Biochemist: One side chain stands out on this target: a phenylalanine on a strand, offering a flat aromatic face among polar loops. The target is a Roadblock/LAMTOR2 domain-containing protein from Candidatus Lokiarchaeota archaeon.
Target sequence: MSDIKAIIEELSIDALESNTKIAAVAVISDSGTIIHQSENFDLMNQGDIILNVFKGDTSFELNNFNYTVIESSSEAIIAKSDSGMGYIIITKFQGGLLVVYAMPGADPELVLSFLKKYSPKLDNEL
The binder is an 84-residue minibinder.
Starting binder sequence: PSRAVRKALELTERLARLPRIYAEDREEFSREVLRLFEDILEFIQEVKDNPNVKIRVYADYLNYKAWQIKIAAKILDRIKEEEQ

Here is the predicted structure of the unmutated complex.
Amino acid sequence: MSDIKAIIEELSIDALESNTKIAAVAVISDSGTIIHQSENFDLMNQGDIILNVFKGDTSFELNNFNYTVIESSSEAIIAKSDSGMGYIIITKFQGGLLVVYAMPGADPELVLSFLKKYSPKLDNEL
Amino acid sequence: PSRAVRKALELTERLARLPRIYAEDREEFSREVLRLFEDILEFIQEVKDNPNVKIRVYADYLNYKAWQIKIAAKILDRIKEEEQ
Repeated sequence: MSDIKAIIEELSIDALESNTKIAAVAVISDSGTIIHQSENFDLMNQGDIILNVFKGDTSFELNNFNYTVIESSSEAIIAKSDSGMGYIIITKFQGGLLVVYAMPGADPELVLSFLKKYSPKLDNEL
Repeated sequence: PSRAVRKALELTERLARLPRIYAEDREEFSREVLRLFEDILEFIQEVKDNPNVKIRVYADYLNYKAWQIKIAAKILDRIKEEEQ
């Protein structure tokens, strides 16, 4: 039993209470392995797609939806659905990536700021 | 109504029943939430190319509402444990 599930449960409760419009959460290792995913966020075999976004991809397809990276840094990615179906927001931690899906009405900068409260808690928990 | 609208209404009705299921049988709530997620994800894929953008957005909204209810149930579980 890892602390990852407990950390993601706290994040999910806080996300709801903070009205972030986060709707799904996943944790991916540095090797692309899916460590955790929300039941409504099936990333099976797509971990490499997420890793490649940090390697400079400016667009990607996830679960048959196309996304364009609209903000990028060494530690975080904000990607917007090309069809207006929300955002994929990714933060880096030591050992992997924290990935969320946020609804179209979300504020992606607020979501990213929120995630930065939690990504350090995942450091070295993989 | 179209097939997509009928499916959306069916899923909406299943969502609406979740709070009563939570109150009556907590383990059944967990099972129904999982089945509902599976069906909603399937519906999202089914309608991804539907020309009516409102149906596509609604399918995604169902996913969000189901997630909200699941997380709210965790909050209620904690409150009930605290009252004991």
That phenylalanine is the target's F65. What meets it, and what surrounds it?

Structural biologist: Two residues on the binder's helix 2, I44 and K48, rest against F65. Nearby, binder Q45 hydrogen-bonds to the target's N63 and N64, while L34, F37 and L41 cover its E39 and N40. Helix 3 crosses the rest of the site: D60 sits by M85, Y101 and M103, W67 and I71 lie along the S12 face, and K74 and R78 face the acidic pair E9 and E10. All of this, structures and affinities alike, comes from computation; nothing has been tested at the bench, so real binding remains unknown.

Biochemist: Start on helix 3, near the target's M85. What does V57K do?

Structural biologist: Predicted affinity rises, so K57 is carried forward in the running best. V57 only grazes M85, whereas K57 lies against it. The likely reason is reach: lysine's long, partly greasy chain can cover a methionine that valine is too short to cover. There is a small cost elsewhere, as R78 loses its packing against the target's I13 but keeps its salt bridges.

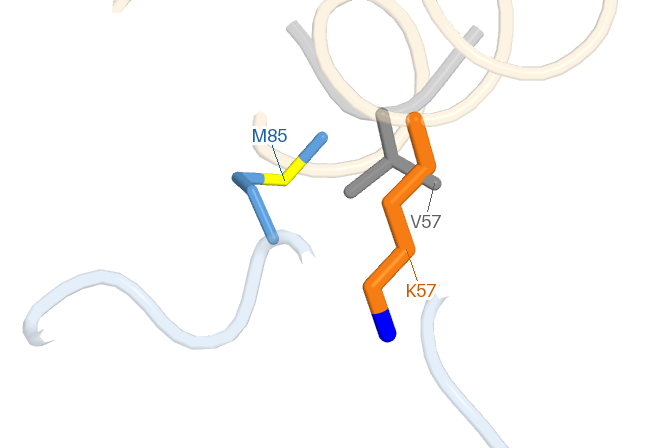
Close-up of V57K beside the target's M85, with the old side chain gray, the new one orange and the target residue blue. Throughout, dashed lines are the polar contacts of just the one model drawn; the discussion ignores those that don't recur across predictions.

Biochemist: Now helix 2, at the aromatic face itself. The mutation is I44L.

Structural biologist: Predicted affinity falls, and I44 stays. Isoleucine rests firmly against the target's F65, but L44 makes only slight contact with it. The two side chains are equally greasy and equal in size, so the difference presumably lies in shape, with the branch point placed differently.

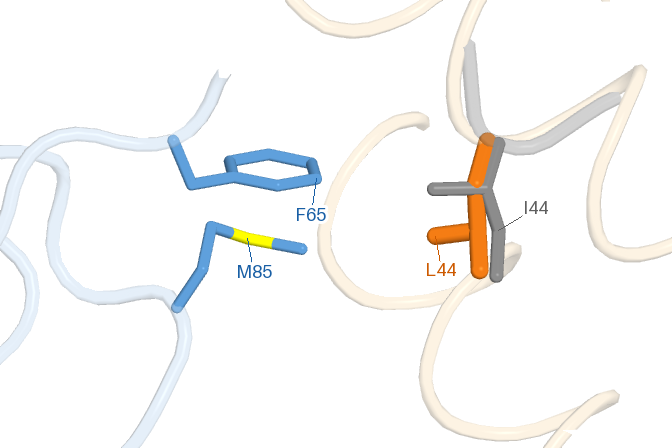
Close-up of I44L with the target's F65 and M85.

Biochemist: Y61 is on helix 3, at the edge of the target's M103. Consider Y61R.

Structural biologist: Predicted affinity falls sharply, and the design is dropped. Y61 makes only light contact with M103, yet with R61 the model can't settle on a reliable arrangement of the complex, so there are no new contacts to interpret. One plausible reading is that a charged, flexible chain is a poor substitute for an aromatic ring beside a methionine.

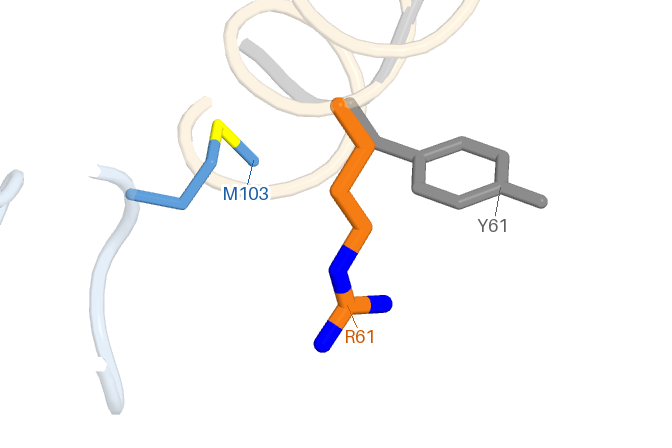
Close-up of Y61R near the target's M103, with the variant laid onto the earlier design's pose.

Biochemist: At the other end of the site, L34 on helix 2 leans on the target's E39. What about L34I?

Structural biologist: Predicted affinity drops, so L34 remains. The leucine lies along E39, and I34 finds no lasting contact with the target at all. Since the two are isomers, shape rather than greasiness is the probable cause.

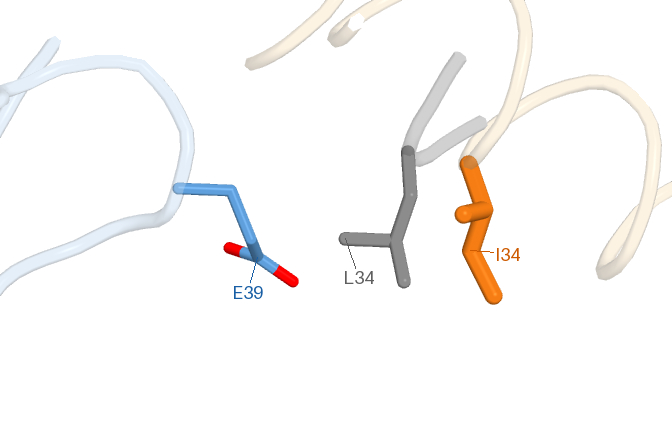
Close-up of L34I with the target's E39.

Biochemist: I71 sits in the middle of helix 3, against the target's S12, I13 and L16. Try I71A.

Structural biologist: A steep fall in predicted affinity; the running best is unchanged. I71 touches all three of those target residues, while the alanine version gives no dependable pose. Alanine keeps the greasy character but loses most of the bulk, which probably leaves this helical face of the target poorly filled.

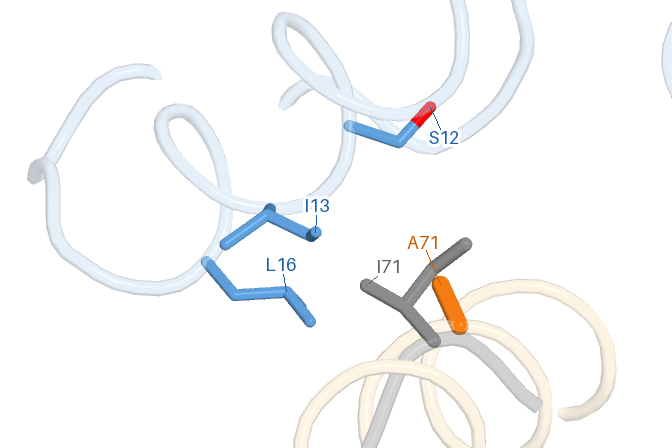
Close-up of I71A with the target's S12, I13 and L16.

Biochemist: Q45 on helix 2 reaches the loop just before F65. Does Q45H suit it?

Structural biologist: Predicted affinity falls, and Q45 is kept. The glutamine side chain hydrogen-bonds to the backbone of the target's N63 and also to N64. H45 packs against N63 but makes neither hydrogen bond. Histidine is polar too, so the inference is that its shorter, ring-shaped side chain can't replace the amide here.

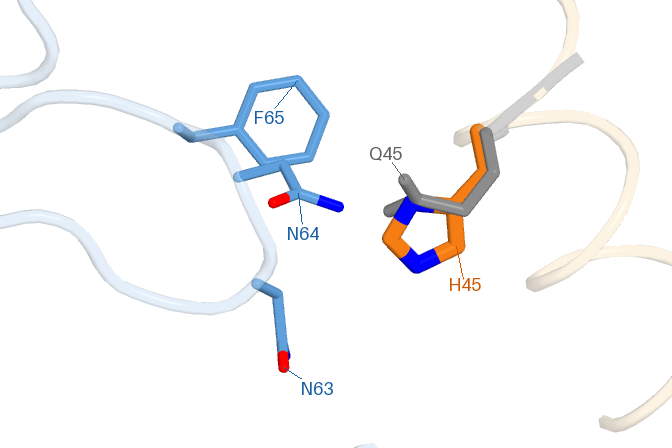
Close-up of Q45H with the target's N63, N64 and F65.

Biochemist: Toward the far end of helix 3, K74 lies against the target's E9. The mutation is K74F.

Structural biologist: The prediction is lower affinity, so K74 stays. F74 still covers E9 and adds contact with I13, and the binder's own N63 gains a hydrogen bond to the target's N40. Against that, R78 loses its salt bridge with E10. More contact doesn't mean a better design here; removing a positive charge from an acidic patch is the likeliest problem.

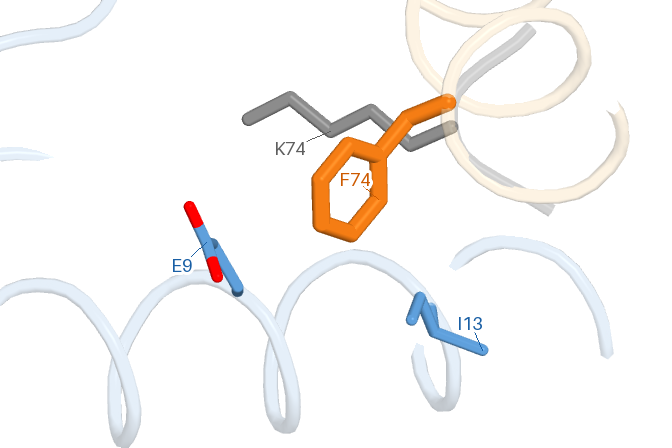
Close-up of K74F with the target's E9 and I13.

Biochemist: Back to position 45, this time with a long, charged chain: Q45K.

Structural biologist: Predicted affinity falls again, and glutamine holds its place. K45 loses both hydrogen bonds, to the target's N63 and N64, and settles against nothing. The binder's N63 does pick up a hydrogen bond to the backbone of N40, but that doesn't rescue the design. As with histidine, what seems to be missing is glutamine's amide.

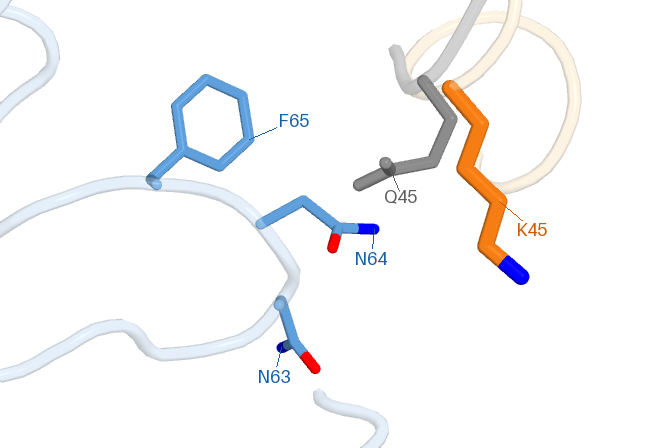
Close-up of Q45K with the target's N63, N64 and F65.

Biochemist: R78 is near the end of helix 3 and forms salt bridges with the target's E9 and E10. What of R78E?

Structural biologist: Predicted affinity collapses, and R78 is retained. The model no longer offers a trustworthy pose, so the new contacts can't be read. The chemistry suggests a simple explanation: an attractive charge becomes a repulsive one, facing two glutamates.

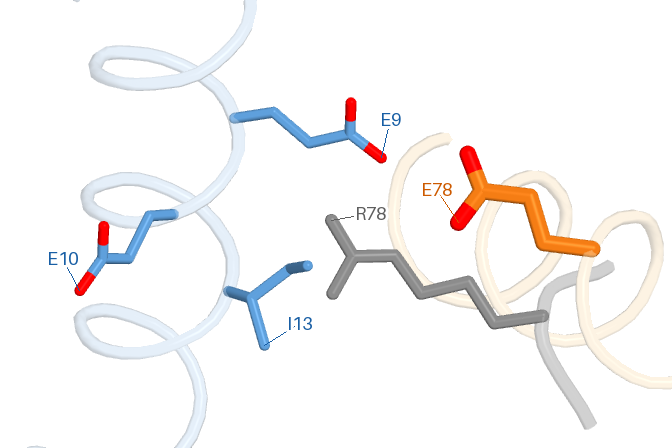
Close-up of R78E with the target's E9, E10 and I13.

Biochemist: A72, also on helix 3, comes just within range of the target's L16. Would A72L change anything?

Structural biologist: Predicted affinity is essentially unchanged, so A72 stays in the running best. L72 does lie against L16 where alanine only brushed it. The contacts alone don't explain why this extra greasy packing brings no gain.

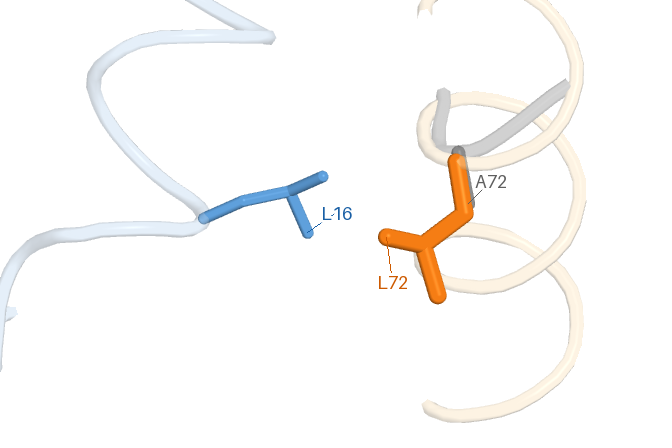
Close-up of A72L with the target's L16.

Biochemist: Return to K74, opposite E9, with a short, neutral, polar side chain: K74N.

Structural biologist: Predicted affinity falls, so lysine remains. N74 scarcely meets E9. Further along, D60 loses its packing on the target's M103, and R78 loses its salt bridge with E10. Asparagine has neither lysine's length nor its charge. Phenylalanine had size but no charge, so charge is the feature that both failures have in common.

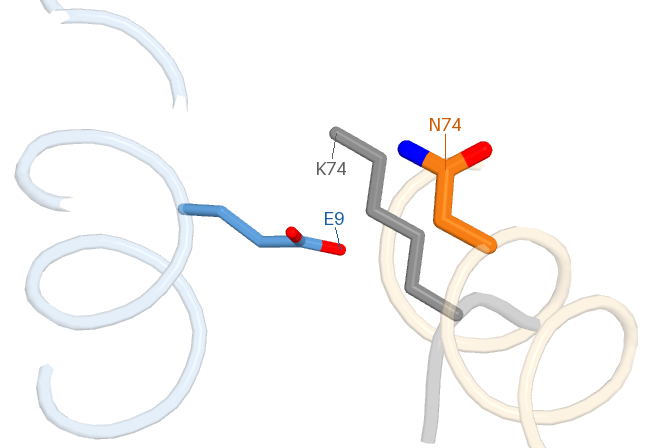
Close-up of K74N with the target's E9.

Biochemist: Q68 on helix 3 rests against the target's L16. Take Q68E, nearly the same shape but negatively charged.

Structural biologist: Predicted affinity falls sharply, and Q68 stays. No reliable pose emerges, so the loss can't be traced to particular contacts. A tentative reason is that a full negative charge is badly placed against a leucine.

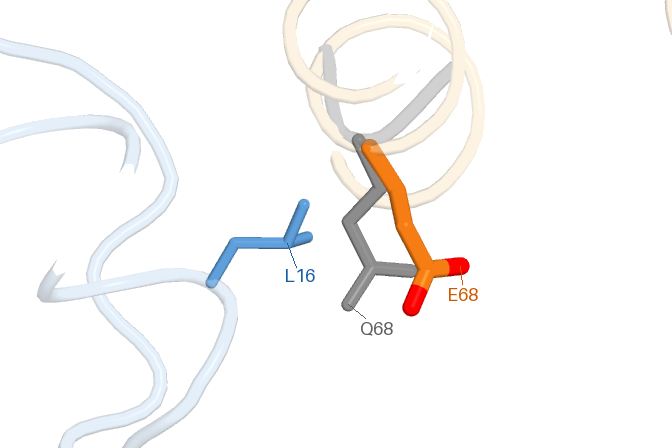
Close-up of Q68E near the target's L16, with the variant laid onto the earlier design's pose.

Biochemist: D60 is the helix 3 residue amid the target's M85, Y101 and M103, and it hydrogen-bonds to Y101. Now D60H.

Structural biologist: Predicted affinity rises strongly, and H60 joins K57 in the running best. The histidine keeps the hydrogen bond to Y101 and packs on M85 and M103, as the aspartate did, but it also reaches F65. Its packing on Y101 is no longer seen. K74 now forms a salt bridge with E9 as well. The gain probably reflects a larger aromatic ring replacing a small, charged group among greasy and aromatic neighbors.

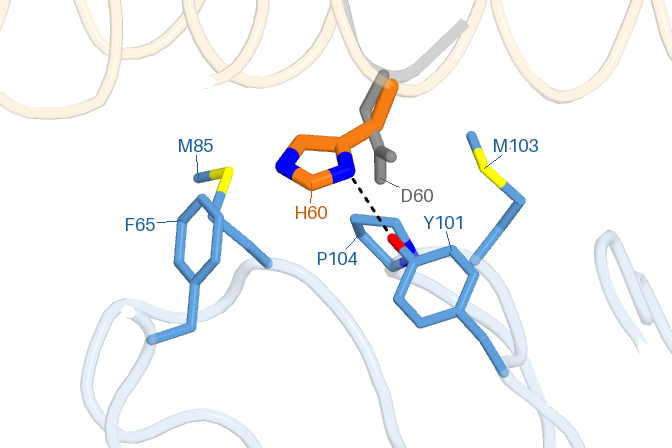
Close-up of D60H with the target's F65, M85, Y101, M103 and P104.

Biochemist: With H60 in place, the background is different. Take Q68E again.

Structural biologist: Predicted affinity falls sharply here too, and Q68 is kept. This time the pose is readable, and E68 still rests against L16, just as glutamine does. Lost contact therefore can't be the explanation; the added negative charge remains the best guess.

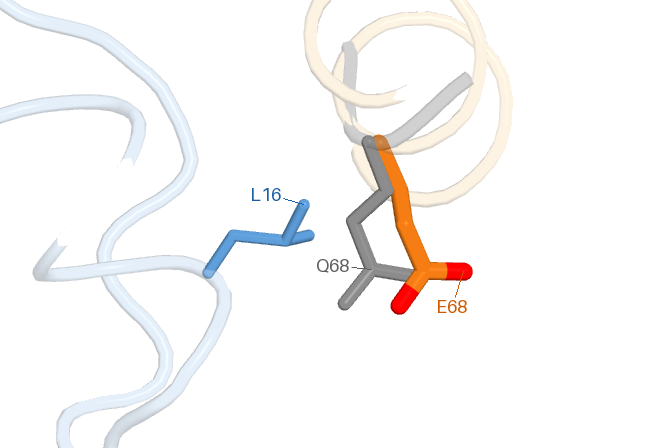
Close-up of Q68E with the target's L16, in the design that carries H60.

Biochemist: V53, at the start of helix 3, sits at the fringe of the target's M85. What about V53E?

Structural biologist: Predicted affinity stays about level, and V53 is kept. Valine and glutamate both touch M85 only lightly. Elsewhere K70 gains packing on E39 and R78 on E9, with no visible benefit. A position this marginal probably has little say in binding.

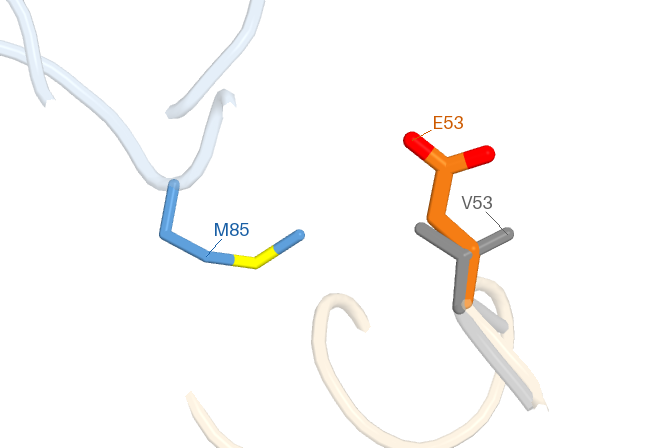
Close-up of V53E with the target's M85.

Biochemist: R20 is on helix 1, which contributes nothing to the listed interface. Consider R20A.

Structural biologist: No real change in predicted affinity, so R20 stays. Neither side chain has a lasting contact with the target, which fits the flat result. H60 picks up packing on Y101, but that doesn't shift the prediction.

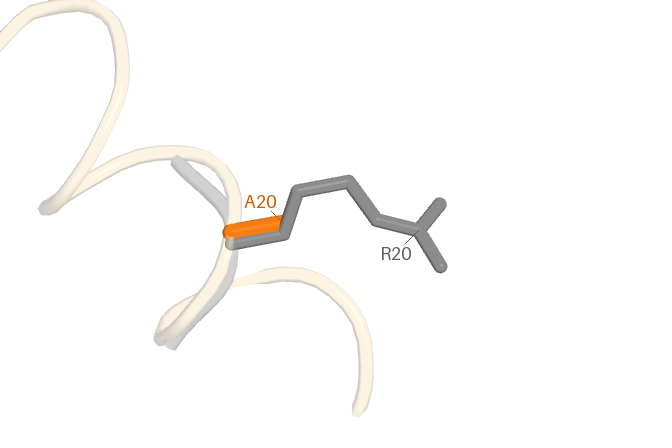
Close-up of R20A, where no target residue is close enough to be drawn.

Biochemist: The binder's N63, on helix 3, packs on the target's N40 and hydrogen-bonds to its backbone. The mutation is N63K.

Structural biologist: Predicted affinity falls steeply, and asparagine stays. The model has no pose it can stand behind for K63, so its contacts are unknown. Lysine is longer and charged and lacks the amide, which may be why it can't fill asparagine's compact polar role.

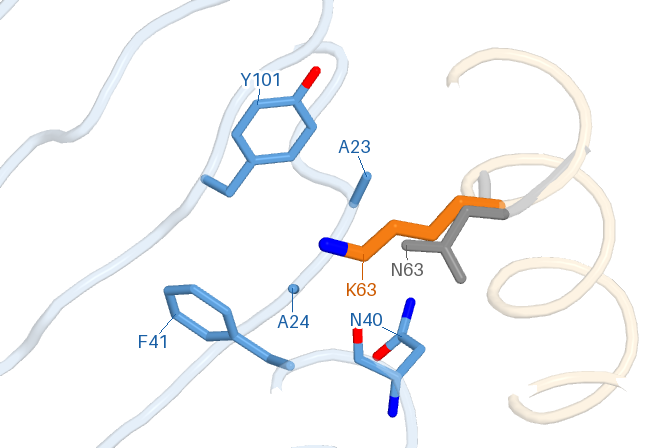
Close-up of N63K near the target's A23, A24, N40, F41 and Y101, with the variant laid onto the earlier design's pose.

Biochemist: Y61 once more, beside the target's M103, this time losing only its hydroxyl: Y61F.

Structural biologist: Predicted affinity holds steady, and Y61 stays in the running best. F61 touches M103 as lightly as tyrosine does. The hydroxyl appears dispensable, which fits the idea that the aromatic ring is what counts here.

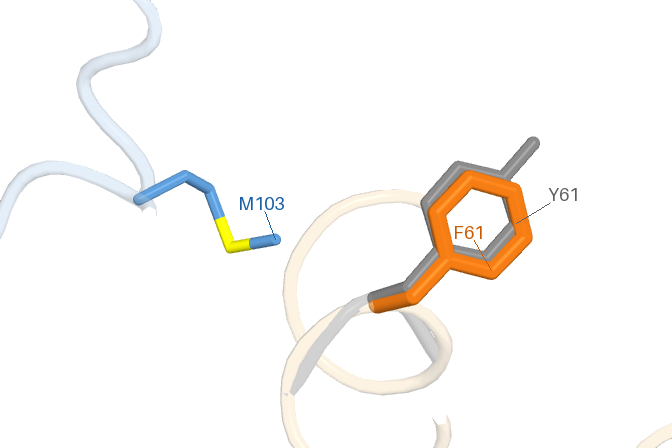
Close-up of Y61F with the target's M103.

Biochemist: So which design stands at the end?

Structural biologist: The one carrying V57K and D60H, with predicted affinity far above the starting design's.
Final binder sequence: PSRAVRKALELTERLARLPRIYAEDREEFSREVLRLFEDILEFIQEVKDNPNVKIRKYAHYLNYKAWQIKIAAKILDRIKEEEQ

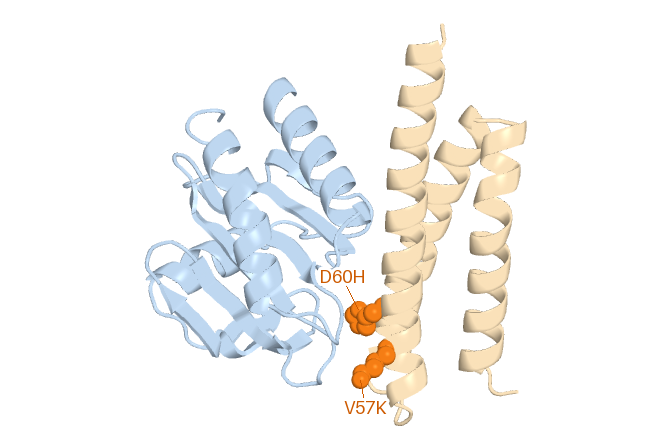
The whole final complex, with the target pale blue, the binder pale orange and the side chains that differ from the start shown as orange spheres.

Biochemist: What, then, does this target want from a binder?

Structural biologist: The predictions favor matching each part of the site with its own chemistry. Around F65, M85, Y101 and M103, they favor histidine over aspartate at 60, lysine over valine at 57, and an aromatic ring at 61, where tyrosine and phenylalanine do equally well and arginine does badly. Isoleucine at 44 suits F65 better than leucine.

Against the acidic E9 and E10, they favor positive charge: lysine at 74, and arginine rather than glutamate at 78. Along S12, I13 and L16, position 71 needs more bulk than alanine offers, and position 68 should stay neutral, since glutamate fails there in two backgrounds. The polar loops want precise partners: glutamine at 45 for the target's N63 and N64, asparagine at 63 for its N40, and leucine at 34 beside E39.

Biochemist: And what should a designer avoid?

Structural biologist: Avoid negative charge at 68 and 78, and don't trade a well-placed amide for a longer charged chain. Don't count contacts as gains in themselves either: A72L and K74F both add packing without raising predicted affinity. Positions 20, 53 and 72 each tolerate the one change tried there, so they look like less promising places to seek improvement. F37, Y64, W67, K70 and I75 also line the modelled interface, but none of them is varied here, so their importance is still an open question.